The binder covers a largely nonpolar helical face, edged by charged residues, and an adjoining strand on its target, a GPW/gp25 family protein from Enterobacterales.

Target sequence: MSRNTGGALSETAHIRQSVQDILSTPTGTRVMLPEYGSDLQALVDAPDDRLTQIRAVMATAVALDSWEPRITVQAVSVARTAAGRLSIDLAATDTETGKIIALEGLTV

Starting binder, a 77-residue minibinder with three helices: NEERKKRREEALEEFEELSAEFKEEFDKKGFPKELYELFYKLPDYLRDNIDKFTLTAIENIYNTFIQAVEKYNEDEQ

Structure prediction before any mutation:
């Protein structure tokens, strides 16, 4: 049950939800908008090497700059968790405020 | 209509200038050949999808790629 204090999530919390959705939605999943999402799911099963990590950084940056206009991505760091999933930390500029926000622990 | 066409032409012109600067910087860094194919296709992808990106976003995408490769190349693994 969501906590309904004030009746609204912060803008950062809304942005985080959207970012997580974009990164977790494989492209081609939405019938009406097949380009929506990212290719990160395909990289989860790829070898754990430098090329895959760079591809994951690029897939993240391209997907978010394509589909989340409230931020402009500044930096992306990708690592694998102990379970083999991708953990993504990013720094982005909020396009309305100009301030840097950090979204950490995004998991694909 | 004619204003939209002019704006698109101006955006593409600025995109090509930015992409040329990016390619020059990429060449100076000496990236691995596997990344070169990805990096070579990136401007074509962005051009085909220019409507989805601002020039600021494109610049950030290019810088993000360079930073990621520099970080991982420094590890020399």
């Amino acid at each position: 049950m969501s906590r309904n204090t004030g009746g609204a999530l912060s803008e950062t919390a809304h942005i985080r939800q959207s970012v997580q959705d974009i990164l977790s939605t494989p492209t081609g999943t939405r019938v009406m908008l097949p380009e929506y999402g990212s290719d990160l799911q395909a990289l989860v099963d790829a070898p754990d090497d430098r090329l895959t990590q760079i591809r994951a950084v690029m897939a993240t940056a391209v997907a978010l700059d394509s589909w989340e206009p409230r931020i402009t991505v500044q930096a992306v760091s990708v690592a694998r968790t102990a379970a083999g999933r991708l953990s993504i930390d990013l720094a982005a500029t909020d396009t309305e405020t100009g301030k840097i926000i950090a979204l950490e622990g995004l998991t694909v | 209509n004619e204003e939209r066409k002019k704006r698109r032409e101006e955006a593409l012109e600025e995109f090509e200038e930015l992409s040329a600067e990016f390619k020059e910087e990429f060449d100076k860094k000496g990236f691995p050949k596997e990344l070169y194919e990805l990096f070579y296709k990136l401007p074509d992808y962005l051009r085909d999808n220019i409507d989805k990106f601002t020039l600021t976003a494109i610049e950030n995408i290019y810088n993000t790629f360079i930073q990621a490769v520099e970080k991982y190349n420094e590890d020399e693994q």

All structures and outcomes here are computed predictions of the interface and its quality, and none has been checked by experiment. Each mutant is made from and compared with the template, the best design so far. Residues belong to the binder unless marked as the target's.

Problem: In helix 3, Ile61 rests on target Asp65 and Thr64 only grazes the target. Tyr72 lies against target Arg50, Gln53 and Ile54 and hydrogen-bonds to the backbone of target Val78. What does I61F+T64I+Y72I do?

Solution: It is predicted to improve binding and becomes the template. Phe61 covers target Ala61, Val62 and Asp65, while Ile64 meets target Ala61, Val73 and Gln74. Ile72 keeps the tyrosine's packing partners without its hydrogen bonds. Broader nonpolar contact probably helps, though no one mutation can take the credit.

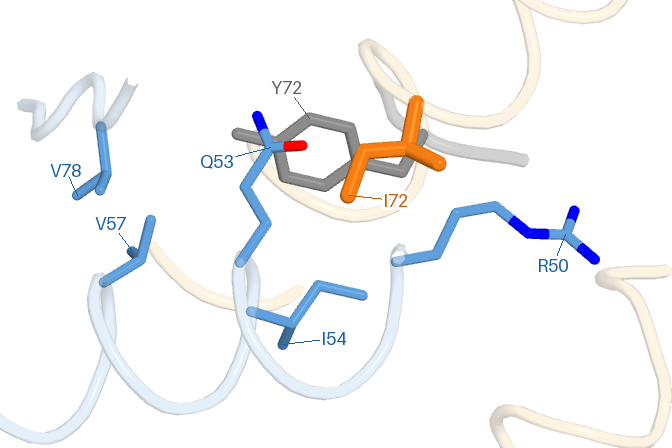
Y72I near target Arg50, Gln53, Ile54 and Val78, with the old side chain gray, the new one orange and target residues blue. In every panel, a dashed line is a polar contact in that particular model; the discussion ignores those that don't recur across predictions.

Problem: Tyr45 in helix 2 touches target Val62. In helix 3, Ile64 spans the target's helix and strand, and Ala68 sits on target Val57. How does Y45F+I64M+A68V fare?

Solution: It ranks far lower, and the template stays. No reliable bound arrangement emerges, so the new contacts are unknown. Longer methionine or branched valine may crowd a close fit, but the missing tyrosine hydroxyl could also matter.

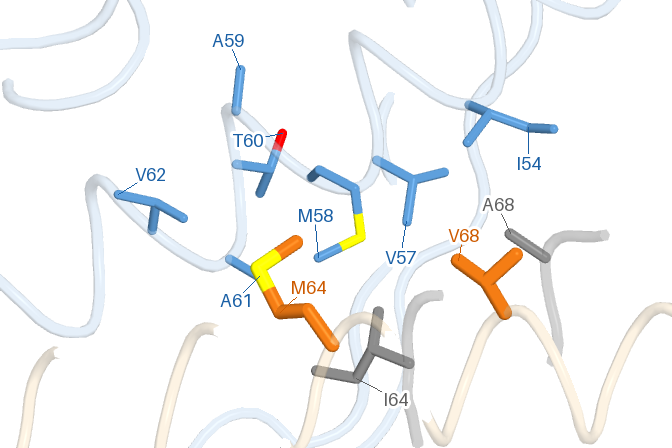
I64M and A68V overlaid on the template's pose, near target Val57, Met58 and Ala61.

Problem: Lys23 in helix 1 and Thr54 in a loop make no lasting target contact, while Glu76 in helix 3 forms a salt bridge with target Arg50. What follows from K23R+T54S+E76N?

Solution: Predicted binding is about the same, and the mutant is set aside. Arg23 and Ser54 stay off the interface. Asn76 touches target Arg50 without the salt bridge, suggesting that this charge pair is dispensable here.

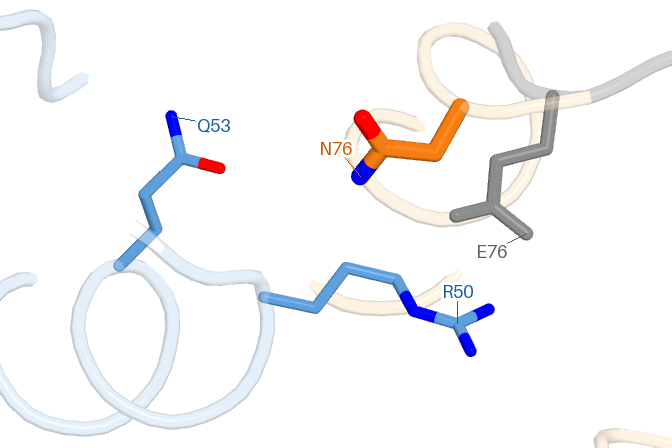
E76N beside target Arg50 and Gln53.

Problem: Glu34 in helix 2 and Glu76 both pair with target Arg50, and Ile72 lies on target Arg50, Gln53 and Ile54. Where does E34D+I72M+E76D rank?

Solution: It ranks about level with the template, which is retained. Asp34 keeps its salt bridge and Met72 keeps the same partners, but the shorter Asp76 hardly reaches target Arg50. The mutations may be individually neutral or may offset one another.

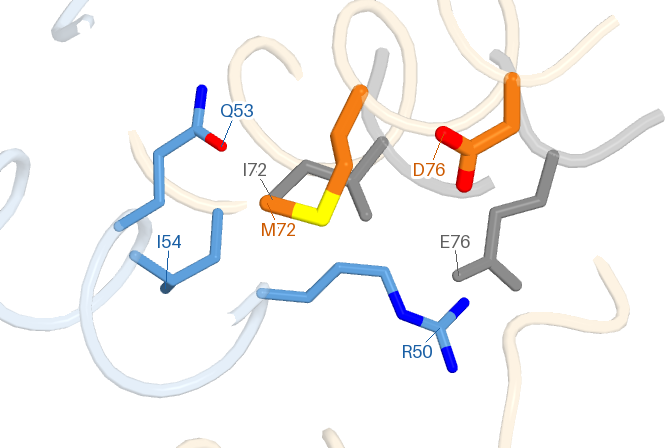
I72M and E76D with target Arg50, Gln53 and Ile54.

Problem: In the loops, Pro32 brushes target Arg50 and Phe53 rests on target Val62. Phe65 in helix 3 covers target Ile54 and Met58. What is the effect of P32A+F53D+F65Y?

Solution: Predicted binding is much weaker, and the mutant is dropped. It cannot be placed on the target with confidence. A carboxylate and a hydroxyl facing nonpolar residues would be costly to strip of water, a plausible cause, although losing proline may also loosen its loop.

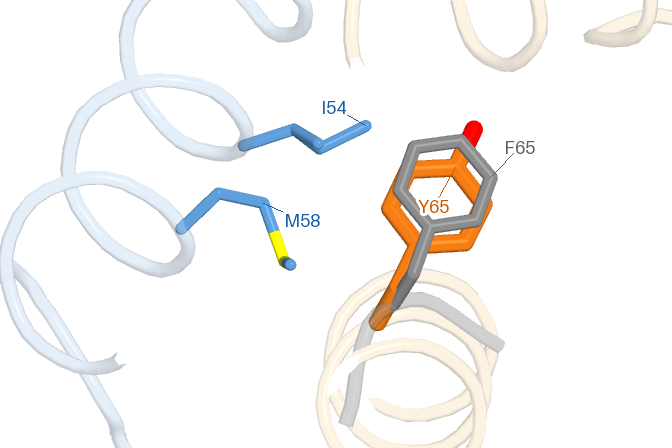
F65Y with target Ile54 and Met58.

Problem: Leu42 in helix 2 skims target Met58, Gln67 in helix 3 skims target Gln74 and Ala75, and Ile72 leans on target Arg50, Gln53 and Ile54. What happens with L42V+Q67V+I72D?

Solution: The mutant ranks far lower and is discarded, with no trustworthy complex to inspect. Aspartate might seem a partner for target Arg50, but tyrosine, isoleucine and methionine at position 72 all pack against target Ile54 too. A short, charged side chain probably does that poorly, and the valines may also strain their helices.

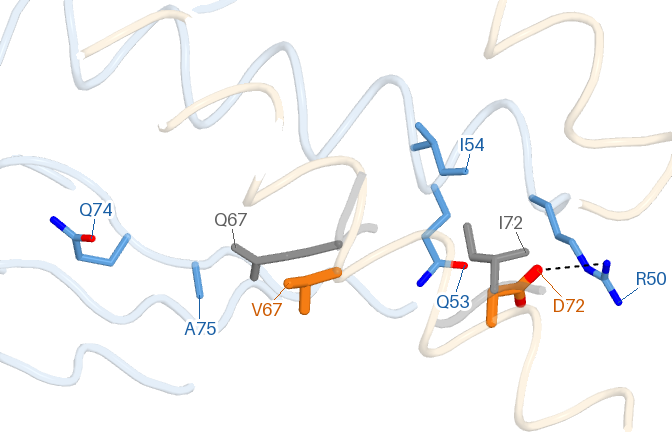
I72D and Q67V near target Arg50, Ile54, Gln74 and Ala75.

Problem: Pro43 in helix 2 is off the interface, Gln67 lightly touches target Gln74 and Ala75, and Val69 in helix 3 contacts target Ile54. How does P43T+Q67K+V69A compare?

Solution: It is expected to enhance affinity, and all three mutations carry forward. Lys67 hydrogen-bonds to the backbone of target Gln74, Ala69 only grazes target Ile54, and Thr43 makes no steady contact. The new bond may help, as may removing a proline from a helix.

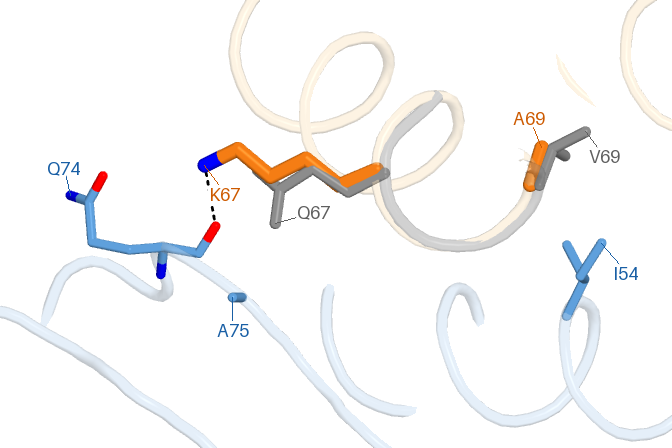
Q67K and V69A with target Ile54, Gln74 and Ala75.

Problem: Lys41 in helix 2 has no steady partner, Phe53 touches target Val62, and Ile64 meets target Ala61, Val73 and Gln74. What does K41W+F53M+I64V do?

Solution: It is predicted to weaken binding, so the template stands. Trp41 gains contact with target Met58 and Val62, but Met53 only brushes target Asp65, Val64 keeps just target Gln74, and Lys67 loses its hydrogen bond. These losses appear to outweigh the added packing.

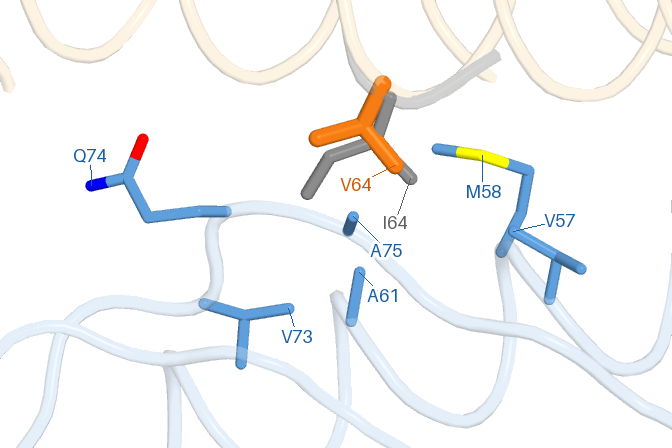
I64V among target Ala61, Val73 and Gln74.

Problem: Phe61 lies across target Ala61, Val62 and Asp65. What does F61N do on its own?

Solution: It is expected to reduce affinity sharply and is not kept. Asn61 hydrogen-bonds to target Asp65 and the backbone of target Val62, while Lys67 loses its bond to the strand. The new polar bonds, which compete with water, probably cannot repay the loss of a broad nonpolar ring.

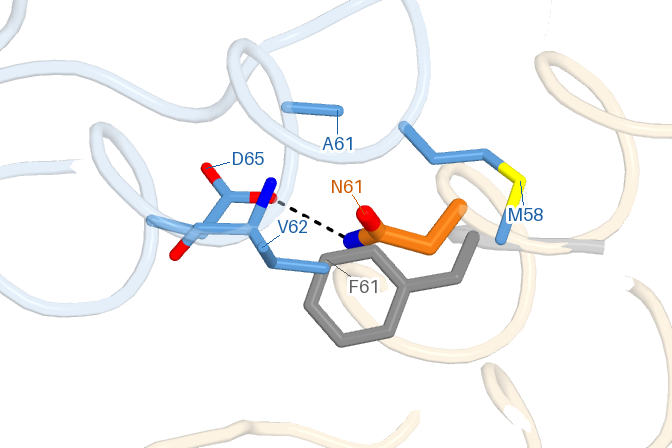
F61N with target Met58, Ala61, Val62 and Asp65.

Problem: Leu38 in helix 2 nestles among target Leu51, Ile54 and Arg55. Phe53 and Phe61 share target Val62. How does L38V+F53L+F61M fare?

Solution: It ranks far below the template, which remains. Val38 reaches only target Ile54, Leu53 just skims target Asp65, and Met61 holds target Ala61 and Asp65 but not Val62. All three are still nonpolar, so size and shape seem to matter as well.

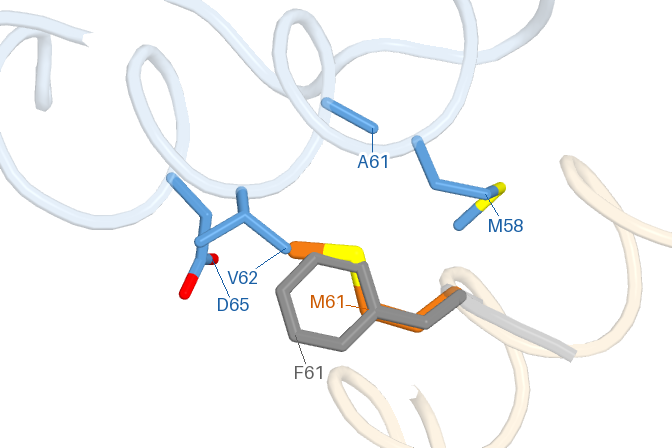
F61M beside target Met58, Ala61, Val62 and Asp65.

Problem: Glu34 forms a salt bridge with target Arg50 and touches target Leu51. What comes of E34D alone?

Solution: Predicted binding is stronger, and this becomes the template. Asp34 has the same partners, so the contacts do not explain the gain. A shorter side chain may give up less freedom on pairing, a benefit perhaps masked earlier by I72M+E76D.

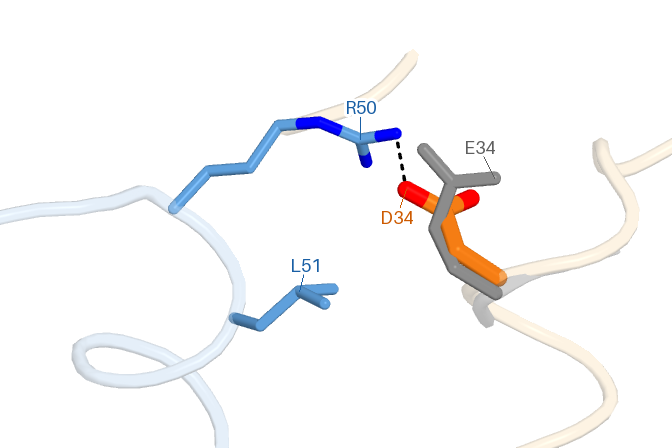
E34D with target Arg50 and Leu51.

Problem: Leu18 in helix 1 is off the interface, Phe61 covers target Ala61, Val62 and Asp65, and Ala68 faces target Val57. Where does L18I+F61L+A68L rank?

Solution: It ranks far lower and is rejected. Leu61 touches target Met58, Ala61 and Val62, and Leu68 touches target Ile54 and Val57. However, Asn60 and Lys67 lose their hydrogen bonds to the target strand, and Ile64 leaves target Ala61. Extra bulk at 68 or the missing ring at 61 may shift helix 3.

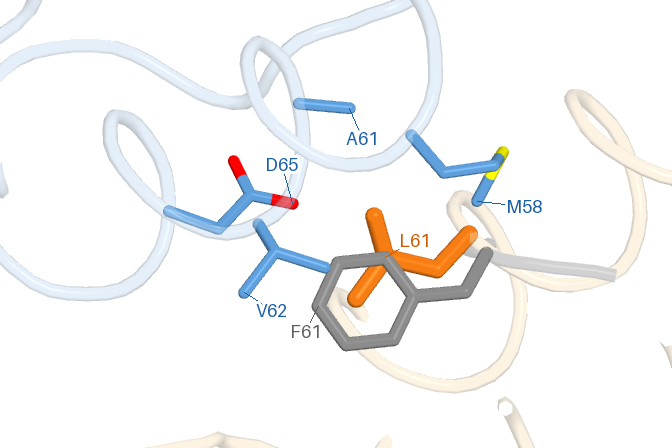
F61L against target Met58, Ala61, Val62 and Asp65.

Problem: Along helix 3, Ala57 grazes target Asp65, Asn60 hydrogen-bonds to the backbone of target Val73, and Ile64 contacts target Ala61, Val73 and Gln74. What follows from A57V+N60V+I64F?

Solution: It is predicted to impair binding severely, leaving the template in place. The binder's position on the target is uncertain. Valine's side chain cannot hydrogen-bond, and phenylalanine may be too large for the space between the target's helix and strand.

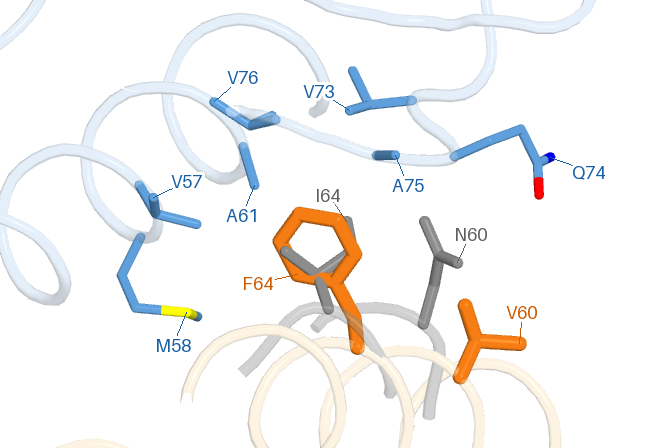
I64F and N60V near target Ala61, Val73 and Gln74.

Problem: Asn60 bonds to target Val73, Ile64 meets target Ala61, Val73 and Gln74, and Glu76 pairs with target Arg50. What happens with N60Y+I64V+E76D?

Solution: Predicted binding is far weaker, and nothing carries forward. Tyr60 still bonds to the backbone of target Val73, and Asp76 keeps the salt bridge. Val64, though, touches target Met58 instead of the strand, Lys67 loses its bond, and Phe53 leaves target Val62. Both mutants containing Val64 lose the Lys67 bond, hinting that isoleucine helps seat this helix.

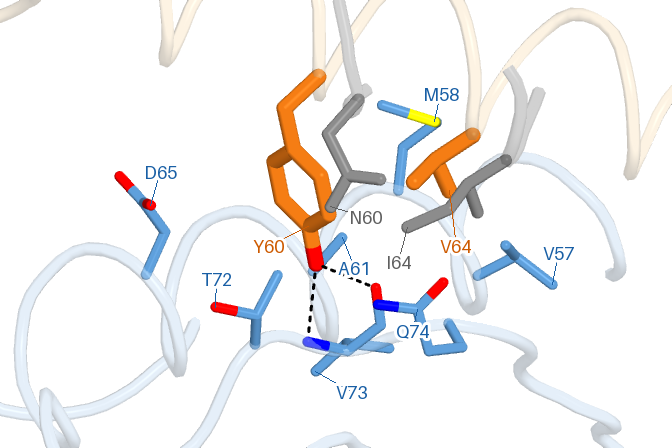
I64V and N60Y with target Met58, Ala61, Val73 and Gln74.

Problem: Pro32 brushes target Arg50, Tyr45 rests on target Val62, and Glu76 pairs with target Arg50. How does P32N+Y45W+E76D compare?

Solution: It is expected to reduce affinity and is set aside. Trp45 and Asp76 keep their predecessors' contacts, and Asn32 has no steady partner. The contacts offer little explanation for the decline.

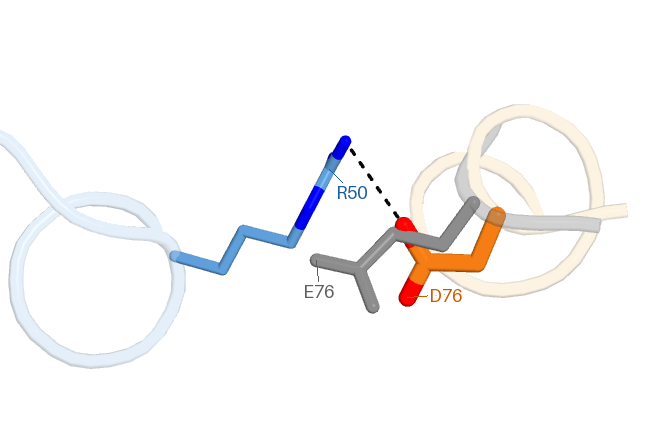
E76D beside target Arg50.

Problem: Tyr36 and Tyr40 in helix 2 and Asn73 in helix 3 make no lasting contact with the target. What does Y36M+Y40E+N73H do?

Solution: It is predicted to strengthen binding and becomes the template. The new residues also stay off the target, but Phe61 now reaches target Met58. The effect is presumably indirect, perhaps through how the binder's helices settle together.

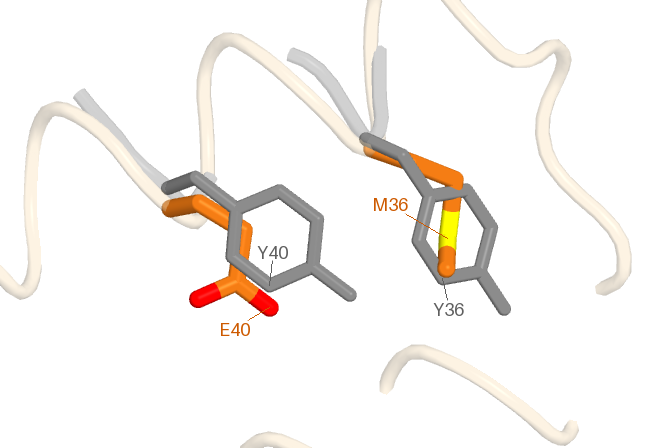
Y36M and Y40E, with no target residue near enough to draw.

Problem: Ile50 in helix 2 has no steady target partner. What is the effect of I50V?

Solution: Predicted binding is essentially unchanged, and Ile50 stays. Val50 is likewise off the interface, where losing a single carbon probably disturbs little.

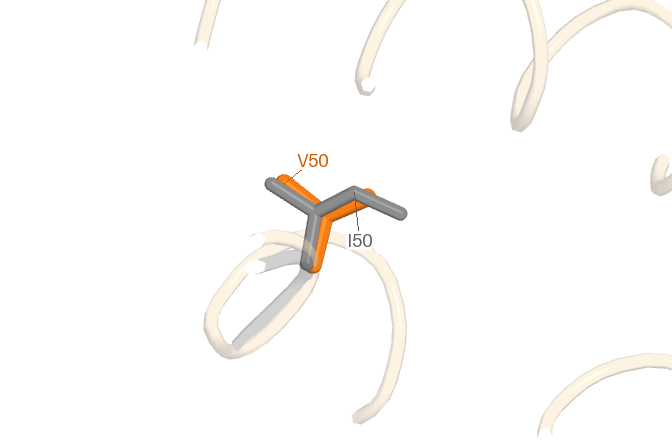
I50V, with no target residue close enough to show.

Problem: Pro32 skims target Arg50, Lys41 sits near the like charge of target Arg55, and Glu76 forms a salt bridge with target Arg50. How does P32E+K41I+E76M fare?

Solution: It ranks lower and is not adopted. Ile41 removes the like-charge pairing but hardly touches target Arg55. Glu32 gains a salt bridge to target Arg50, while those from positions 34 and 76 disappear. Since E76N was tolerated earlier, losing the Asp34 pairing may be the greater cost.

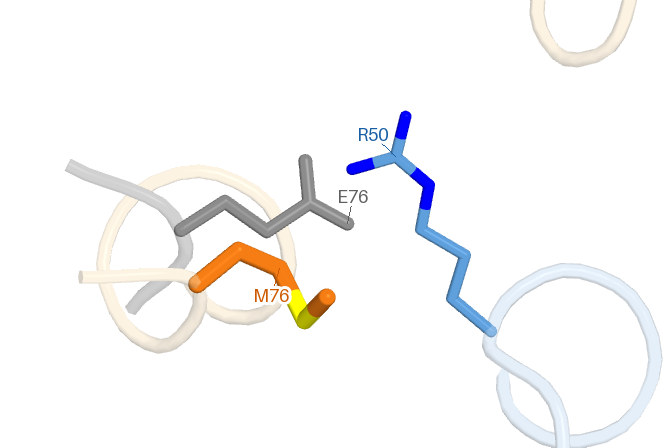
E76M beside target Arg50.

The best design overall carries E34D+Y36M+Y40E+P43T+I61F+T64I+Q67K+V69A+Y72I+N73H. It ranks far higher than the start, and its interface is predicted with confidence.

Final sequence: NEERKKRREEALEEFEELSAEFKEEFDKKGFPKDLMELFEKLTDYLRDNIDKFTLTAIENFYNIFIKAAEKIHEDEQ

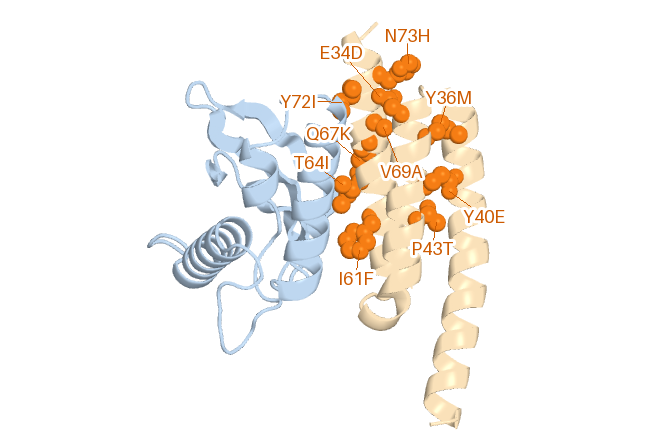
The final complex, with the target pale blue, the binder pale orange and side chains that differ from the start as orange spheres.

For this target, the predictions favor a closely fitted nonpolar face built from helices 2 and 3. The clearest preference is phenylalanine at 61, over target Met58, Ala61, Val62 and Asp65. Combined mutations suggest, less directly, isoleucine at 64, a small residue at 68, leucines at 38 and 42, aromatic rings at 45, 53 and 65, and a sizeable nonpolar side chain at 72.

Polar groups are favored around that face: Asn60 and Lys67 bond to the backbone of target Val73 and Gln74, and aspartate at 34 pairs with target Arg50, while Glu76 seems more replaceable. The predictions argue against putting charge into the nonpolar patch, resizing positions 64 and 68, or trading the ring at 61 for hydrogen bonds.